Biochemist: The site includes an unusual anchor, the methionine at the very start of the target chain. The target is a RelE/ParE family toxin from a type II toxin-antitoxin system of Alphaproteobacteria, and the binder is a nanobody, numbered sequentially rather than by an antibody scheme.

The target sequence is: MAEYRLSAQAEAQIDKILDWSQEKFGDLARERCAALLVAAMEDVAEDPEQKSVSWKRTAFGSIGAYHISHSRRRVPDPPGPGGDPRHFLVFRIGHEGIVDILGFIHERMLFGRALGRIVSENRGDT

The starting nanobody is: QVQLVESGGGLVQAGGSLRLSCAASGYTSSIYRMGWYRQAPGKERELVAGISLILGSIYYADSVKGRFTISRDNAKNTVYLQMNSLKPEDTAVYYCAARLISRLTYEYWGQGTQVTVSS

Predicted complex (target, then binder):
């Protein structure tokens, strides 16, 4: 199990994703959504160079994007309809090689604009 | 809400062994990570060993690899830290910690147990 860090923005986005899941699909769905998010963060921290990561160059360095569905098989399927969140986990390799989780971008957003916002809002972590 | 209770700390001579236990009670079904941290006087708290209940992966700090072993008993919601070949540098308060799926960014802590290794 490799260590990772969560930015304040990433923590807030996790809360919003979980709150939405709970509101739409109930407490059990919230718990399964959280398990998927944790599995994705752990998978990225364990192997940030894996094939499922898409790397983007930005003004502030290389940023990895990982669709959390790649970790779905590591968690139980949710009961009933409704689902897993559909987000890219966005991260960088930070100080001492520890992964910094910067945030989450829903797959239907304009990725470039959303990425730019995440990068600028995490600039204070330097 | 969970409660964590550590036991097994104490005074031991260098080269000796101790086994720490951490019993979890309360809403334990959503625990996804358990681990042991330690804090020596004047130092920051550090992760010593951890176990992911989702991936089944285990972590050890470099300073304890080969000497410490983390294990768990799922039926009892208990995590153990077997500490062998203890050194004076291992002297610290050892804390059990758990993370729950229901409170993803929050970490629950035990009260800590003192481990003192005399030379």
């Amino acid at each position: 199990m490799a260590e990772y860090r969560l930015s304040a923005q990433a923590e807030a986005q996790i809360d919003k994703i979980l709150d939405w899941s709970q509101e739409k699909f109930g407490d059990l769905a919230r718990e399964r959504c959280a398990a998927l998010l944790v599995a994705a963060m752990e998978d990225v921290a364990e192997d940030p160079e894996q094939k499922s990561v898409s790397w983007k160059r930005t003004a502030f360095g290389s940023i990895g994007a990982y669709h959390i569905s790649h970790s779905r098989r590591r968690v139980p399927d949710p009961p009933g309809p409704g689902g897993d969140p559909r987000h890219f986990l966005v991260f960088r390799i930070g100080h001492e090689g520890i992964v910094d989780i910067l945030g989450f971008i829903h797959e239907r957003m304009l990725f470039g604009r959303a990425l730019g916002r995440i990068v600028s809002e995490n600039r204070g972590d330097t | 809400q969970v409660q964590l209770v550590e036991s097994g700390g104490g005074l031991v001579q260098a080269g000796g062994s101790l086994r720490l236990s951490c019993a979890a009670s309360g809403y334990t079904s959503s625990i996804y990570r358990m681990g042991w941290y330690r804090q020596a006087p004047g130092k920051e708290r550090e992760l010593v060993a951890g176990i992911s209940l989702i991936l089944g992966s285990i972590y050890y700090a470099d300073s304890v690899k080969g000497r410490f072993t983390i294990s768990r008993d799922n039926a009892k919601n208990t995590v153990y830290l077997q500490m062998n070949s203890l050194k004076p540098e291992d002297t610290a308060v050892y804390y059990c910690a758990a993370r729950l799926i229901s409170r993803l960014t929050y970490e629950y802590w035990g009260q800590g147990t003192q481990v003192t290794v005399s030379s």

How do they meet?

Structural biologist: Every structure and outcome here is a prediction, with no measured affinity behind it. The binder's R33, S57 and Y59 surround target M1, and its I58 makes a backbone-to-backbone hydrogen bond with that methionine. Binder S52 hydrogen-bonds to target E42, while binder Y32, I54, I101 and L104 cover a helical surface around target A34, A35 and V38.

Biochemist: Round one changes the binder's R to W at position 33, G to V at 50, I to Y at 54 and Y to F at 59. What happens?

Structural biologist: The modelled interaction gets weaker. Originally, binder R33, Y59 and, marginally, G50 meet target M1, while I54 rests on target A35 and V38. Added bulk may crowd these spots, but the variant has no reliable placement, and no single substitution can be blamed.

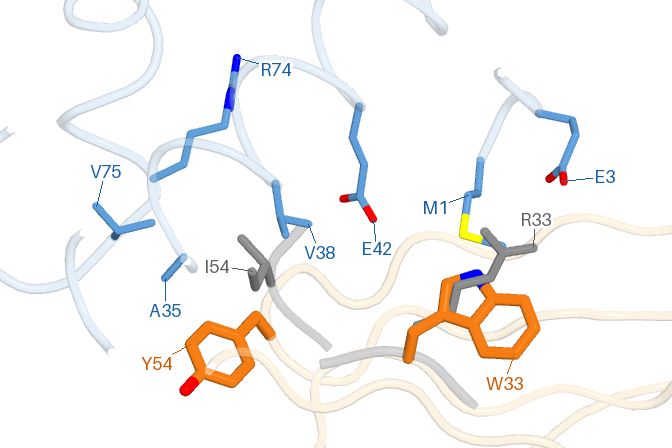
I to Y at 54 and R to W at 33 are overlaid on the earlier pose, with old side chains gray, new ones orange and target residues, including M1, A35 and V38, blue. Only one of the repeated predictions is pictured each time, with dashes for its possible hydrogen bonds; the discussion ignores those that don't recur across predictions.

Biochemist: What about S to F at position 52, Y to E at 59, S to D at 102 and L to R at 104?

Structural biologist: That variant is less likely to bind, by the model, and its pose is uncertain. L104 in CDR3 normally nestles among target I14, L18, A34, L37 and V38. A charged arginine plausibly suits that greasy patch poorly, though the other substitutions may contribute.

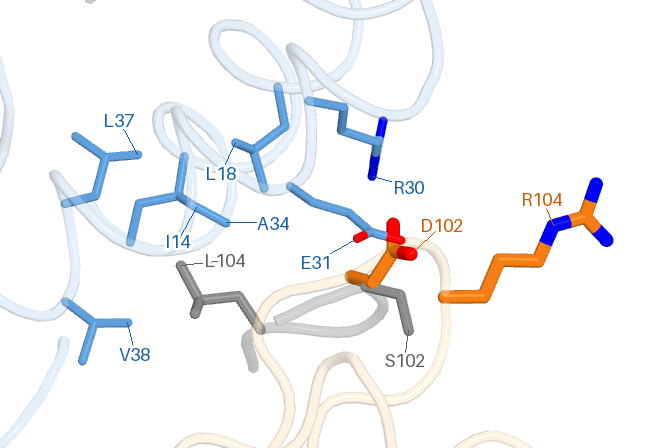
L to R at 104 and S to D at 102 are overlaid on the earlier pose near target I14, R30 and V38.

Biochemist: And S to T at position 57, R to G at 103, T to S at 105 and E to Y at 107?

Structural biologist: Again the modelled interaction weakens. In the incumbent, our best design so far, S57 lies against target M1 and T105 against target E11, while R103 and E107 have no steady partner. Without a trustworthy new pose, the cause stays open.

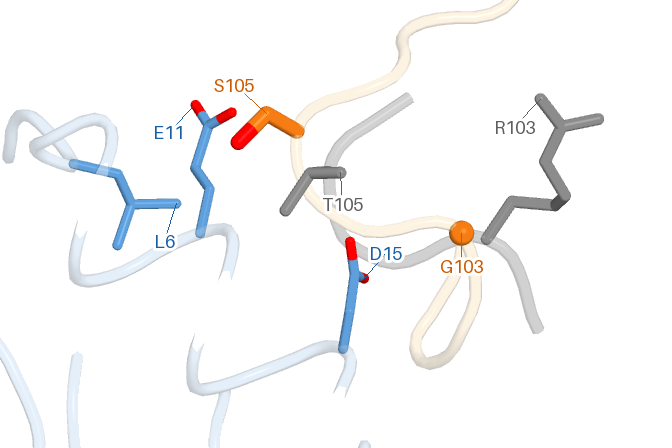
T to S at 105 and R to G at 103 are overlaid on the earlier pose near target L6, E11 and D15.

Biochemist: Round four takes S to F at position 52 alone.

Structural biologist: By the model, binding becomes less likely. This CDR2 serine hydrogen-bonds to target E42. Phenylalanine lacks the hydroxyl and needs far more room, either of which could explain why no dependable pose emerges.

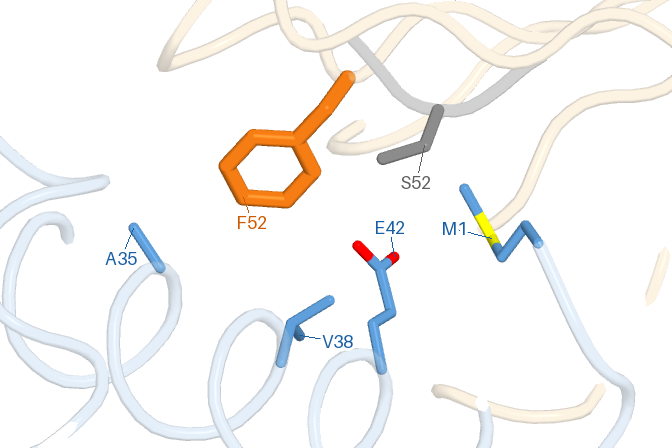
S to F at 52 is shown with target M1, A35, V38 and E42.

Biochemist: And T to S at position 105 alone?

Structural biologist: The modelled interaction is essentially unchanged, so the starting design remains the incumbent. Threonine leans on target E11, whereas serine only grazes it. The missing methyl group apparently matters little.

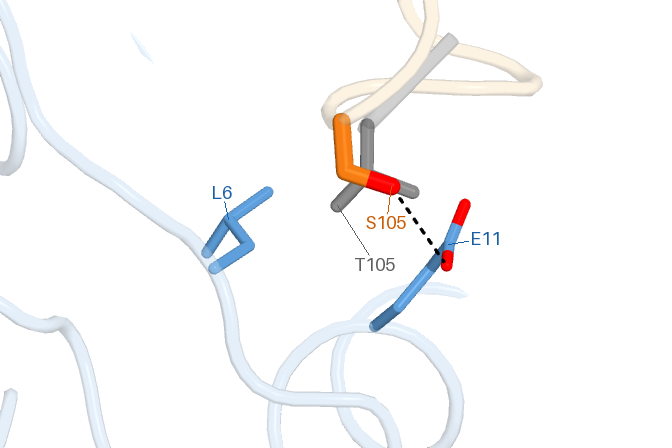
T to S at 105 appears beside target L6 and E11, with the old binder overlaid on the new pose.

Biochemist: Round six combines R to N at position 33, S to Q at 57, R to K at 99 and S to G at 102.

Structural biologist: This design is less likely to bind, by the model. Binder R33 and S57 flank target M1 beforehand, while R99 and S102 just brush target Y4 and R30, respectively. Disturbing the methionine's surroundings is a reasonable suspicion, but the variant cannot be placed with confidence.

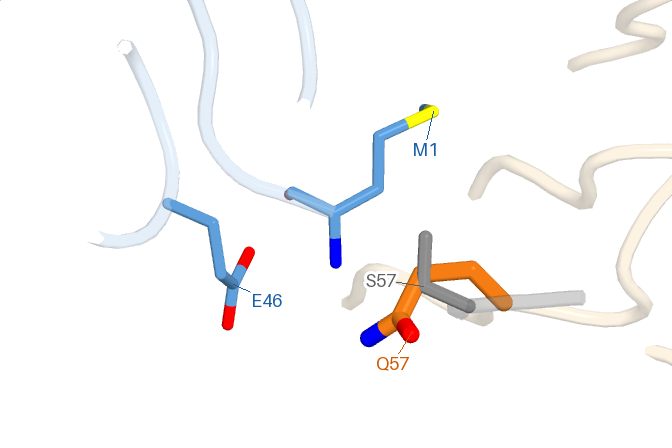
S to Q at 57 is overlaid on the earlier pose near target M1 and E46.

Biochemist: How does I to M at position 101 fare?

Structural biologist: It is about as likely to bind, by the model, and is not kept. In CDR3, isoleucine contacts target E31 and A34, while methionine contacts A34 and A35. That looks like an even trade of packing along the helix.

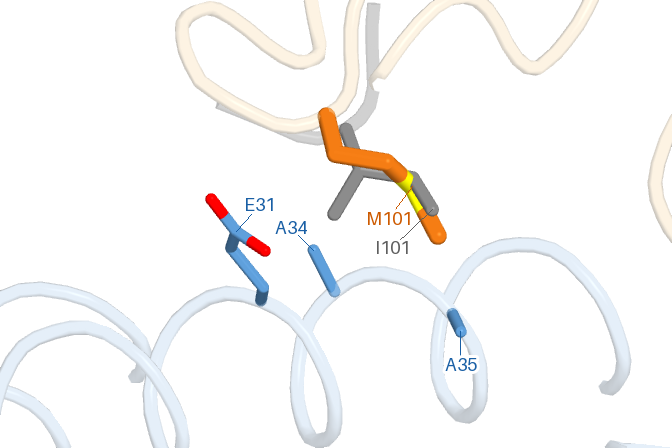
I to M at 101 is shown with target E31, A34 and A35.

Biochemist: What does R to D at position 33 do?

Structural biologist: It weakens the modelled interaction and leaves no convincing pose. The long CDR1 arginine lies against target M1. Aspartate probably falls short of it, and brings negative charge toward the acidic target residues E3 and E42.

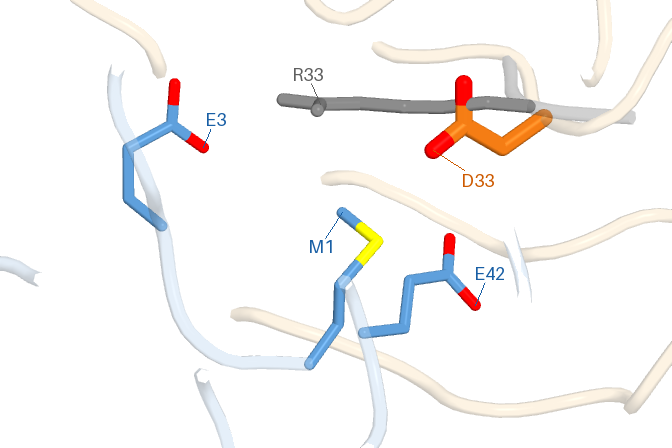
R to D at 33 is overlaid on the earlier pose near target M1, E3 and E42.

Biochemist: Round nine is L to T at position 55.

Structural biologist: The modelled interaction gets stronger, making this the new incumbent. Leucine in CDR2 sits against target E42 and R74. Threonine keeps both contacts and adds a hydrogen bond to E42, so a small polar side chain seems better suited to this charged spot. Elsewhere, binder L104 loses contact with target L18.

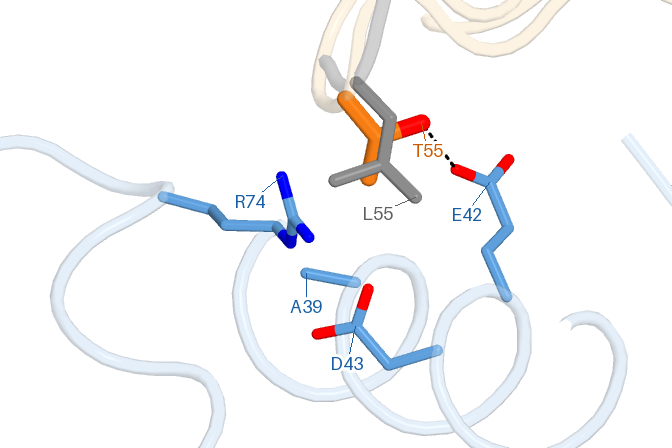
L to T at 55 is shown with target A39, E42, D43 and R74.

Biochemist: On that background, what about I to L at position 101?

Structural biologist: The design is far more likely to bind, by the model, and L101 is carried forward with T55. Here both isomers touch target E31, A34 and A35, so the contacts don't explain the gain. Leucine branches farther from the backbone, which may let it fit better over the small alanines.

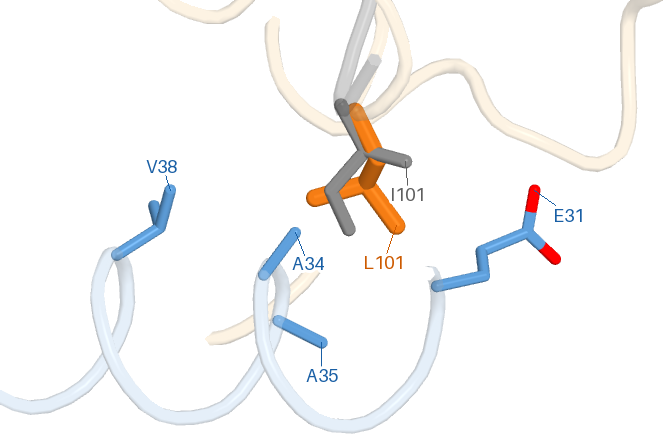
I to L at 101 is shown with target E31, A34, A35 and V38.

Biochemist: Next is R to W at position 33, by itself.

Structural biologist: The modelled interaction gets weaker. In this incumbent, R33 both touches target M1 and forms a salt bridge with target E3. Tryptophan holds no steady target contact, suggesting that a rigid, neutral ring cannot replace arginine's reach and charge.

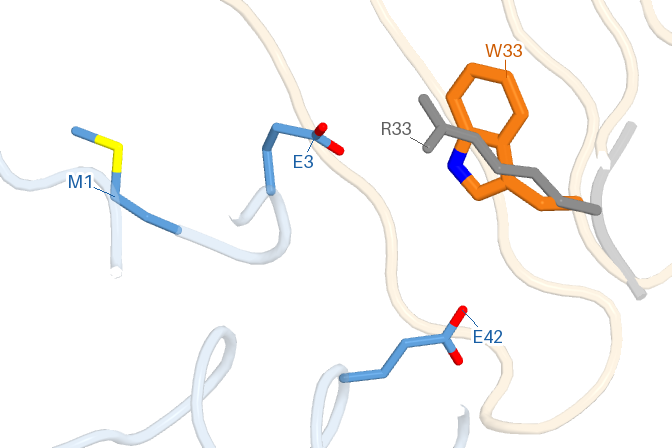
R to W at 33 is shown with target M1, E3 and E42.

Biochemist: And L to M at position 101?

Structural biologist: Binding is less likely, by the model, so leucine stays. Methionine keeps target A34 and A35 but loses E31, while binder L104 picks up target I14. Isoleucine also reaches E31 yet trails leucine, so shape probably matters more than that particular contact.

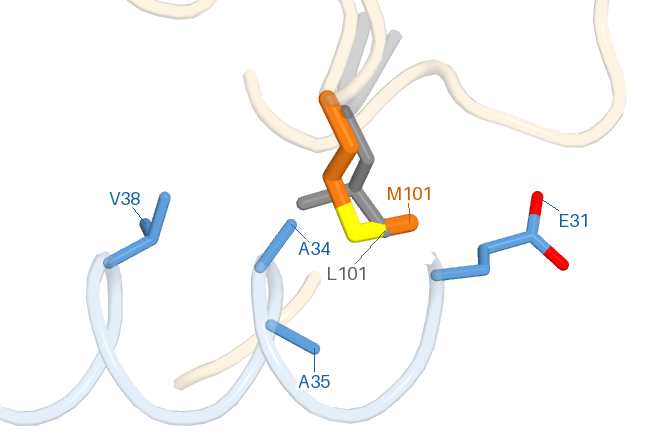
L to M at 101 is shown with target E31, A34, A35 and V38.

Biochemist: Round thirteen brings S to G at position 30, R to K at 33, G to A at 50 and I to V at 54.

Structural biologist: Together they make the modelled interaction much weaker, with no reliable pose. The incumbent's I54 spans target A35, V38 and A39, and its R33 engages target M1 and E3, while S30 and G50 make only glancing contact. Shorter side chains at 33 and 54 might loosen both patches, but no substitution is isolated.

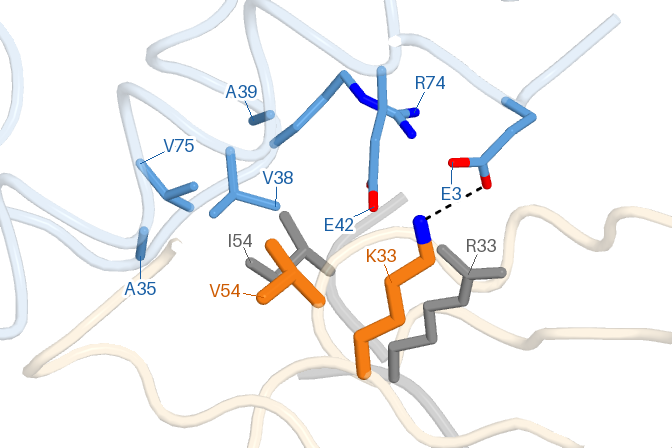
I to V at 54 and R to K at 33 are shown with target residues including E3, A35, V38 and A39.

Biochemist: What of S to P at position 30, I to L at 58, R to K at 103 and T to S at 105?

Structural biologist: This variant is more likely to bind, by the model, and all four enter the incumbent. P30 in CDR1 settles against target E31, which serine only skims, and binder L104 gains contact with target I14. L58 keeps the backbone hydrogen bond to target M1, position 103 still has no steady partner, and 105 still just brushes target L6 and E11. Proline might help by packing and by stiffening its loop, but the credit belongs to the set.

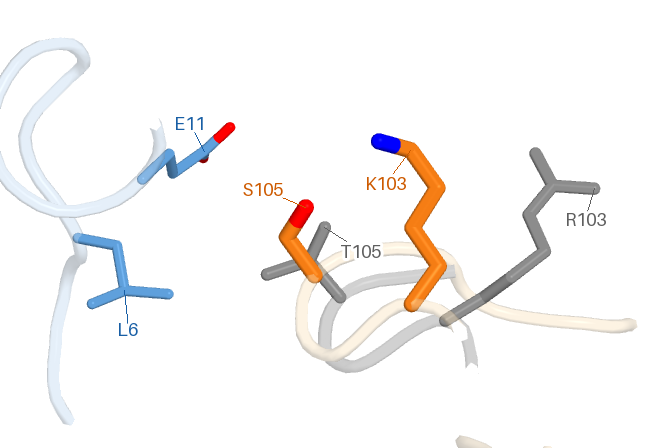
T to S at 105 and R to K at 103 are shown with target L6 and E11.

Biochemist: And E to D at position 107?

Structural biologist: The modelled interaction gets far weaker, so glutamate stays. Neither side chain at this CDR3 position steadily touches the target, so the contacts offer no explanation. An effect on loop shape is only a guess.

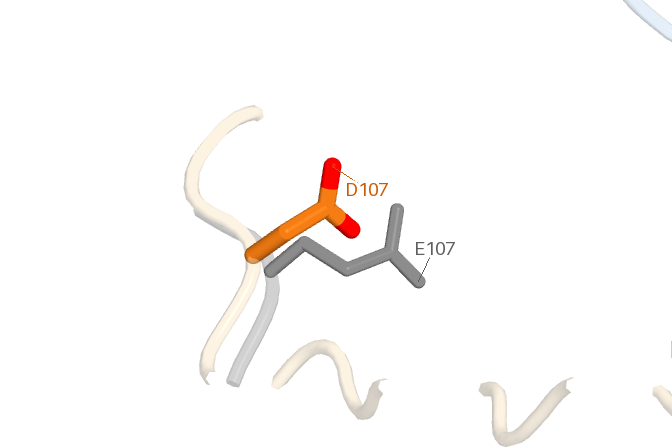
E to D at 107 is shown, with no target residue close enough to draw.

Biochemist: Which design comes out best overall?

Structural biologist: The one from round fourteen, carrying P30, T55, L58, L101, K103 and S105. By the model, it is far more likely to bind than the starting nanobody, although confidence in its predicted interface is only moderate.

Its sequence is: QVQLVESGGGLVQAGGSLRLSCAASGYTSPIYRMGWYRQAPGKERELVAGISLITGSLYYADSVKGRFTISRDNAKNTVYLQMNSLKPEDTAVYYCAARLLSKLSYEYWGQGTQVTVSS

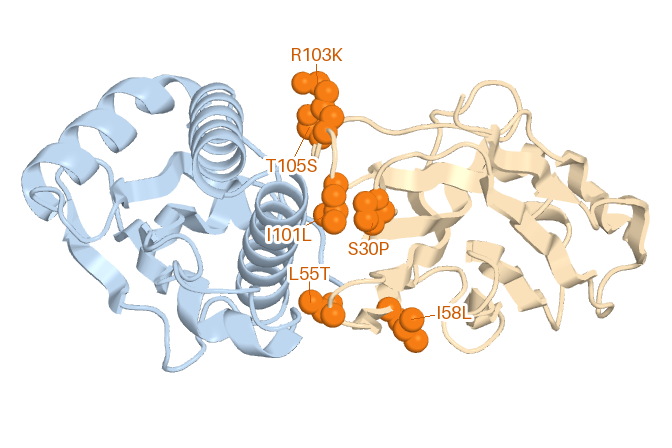
The whole final complex shows the target in pale blue and the binder in pale orange, with side chains that differ from the start as orange spheres.

Biochemist: So what does this target want from a binder?

Structural biologist: The predictions favor enclosing target M1 with binder R33, S57 and Y59, plus a backbone hydrogen bond from position 58. At target E42, they favor small hydroxyl side chains, binder S52 and T55. Across the helices they favor well-fitted hydrophobic groups: leucine specifically at 101 over target A34 and A35, I54 over target A35 and A39, and Y32 and L104 on target V38, with L104 also reaching target I14.

They disfavor aspartate or tryptophan at binder position 33, phenylalanine at 52, and isoleucine or methionine in place of L101. Arginine at 104 is suspect, though only from a combined change. They also favor keeping E107, where even a conservative shortening carries a large predicted cost despite the lack of steady target contact.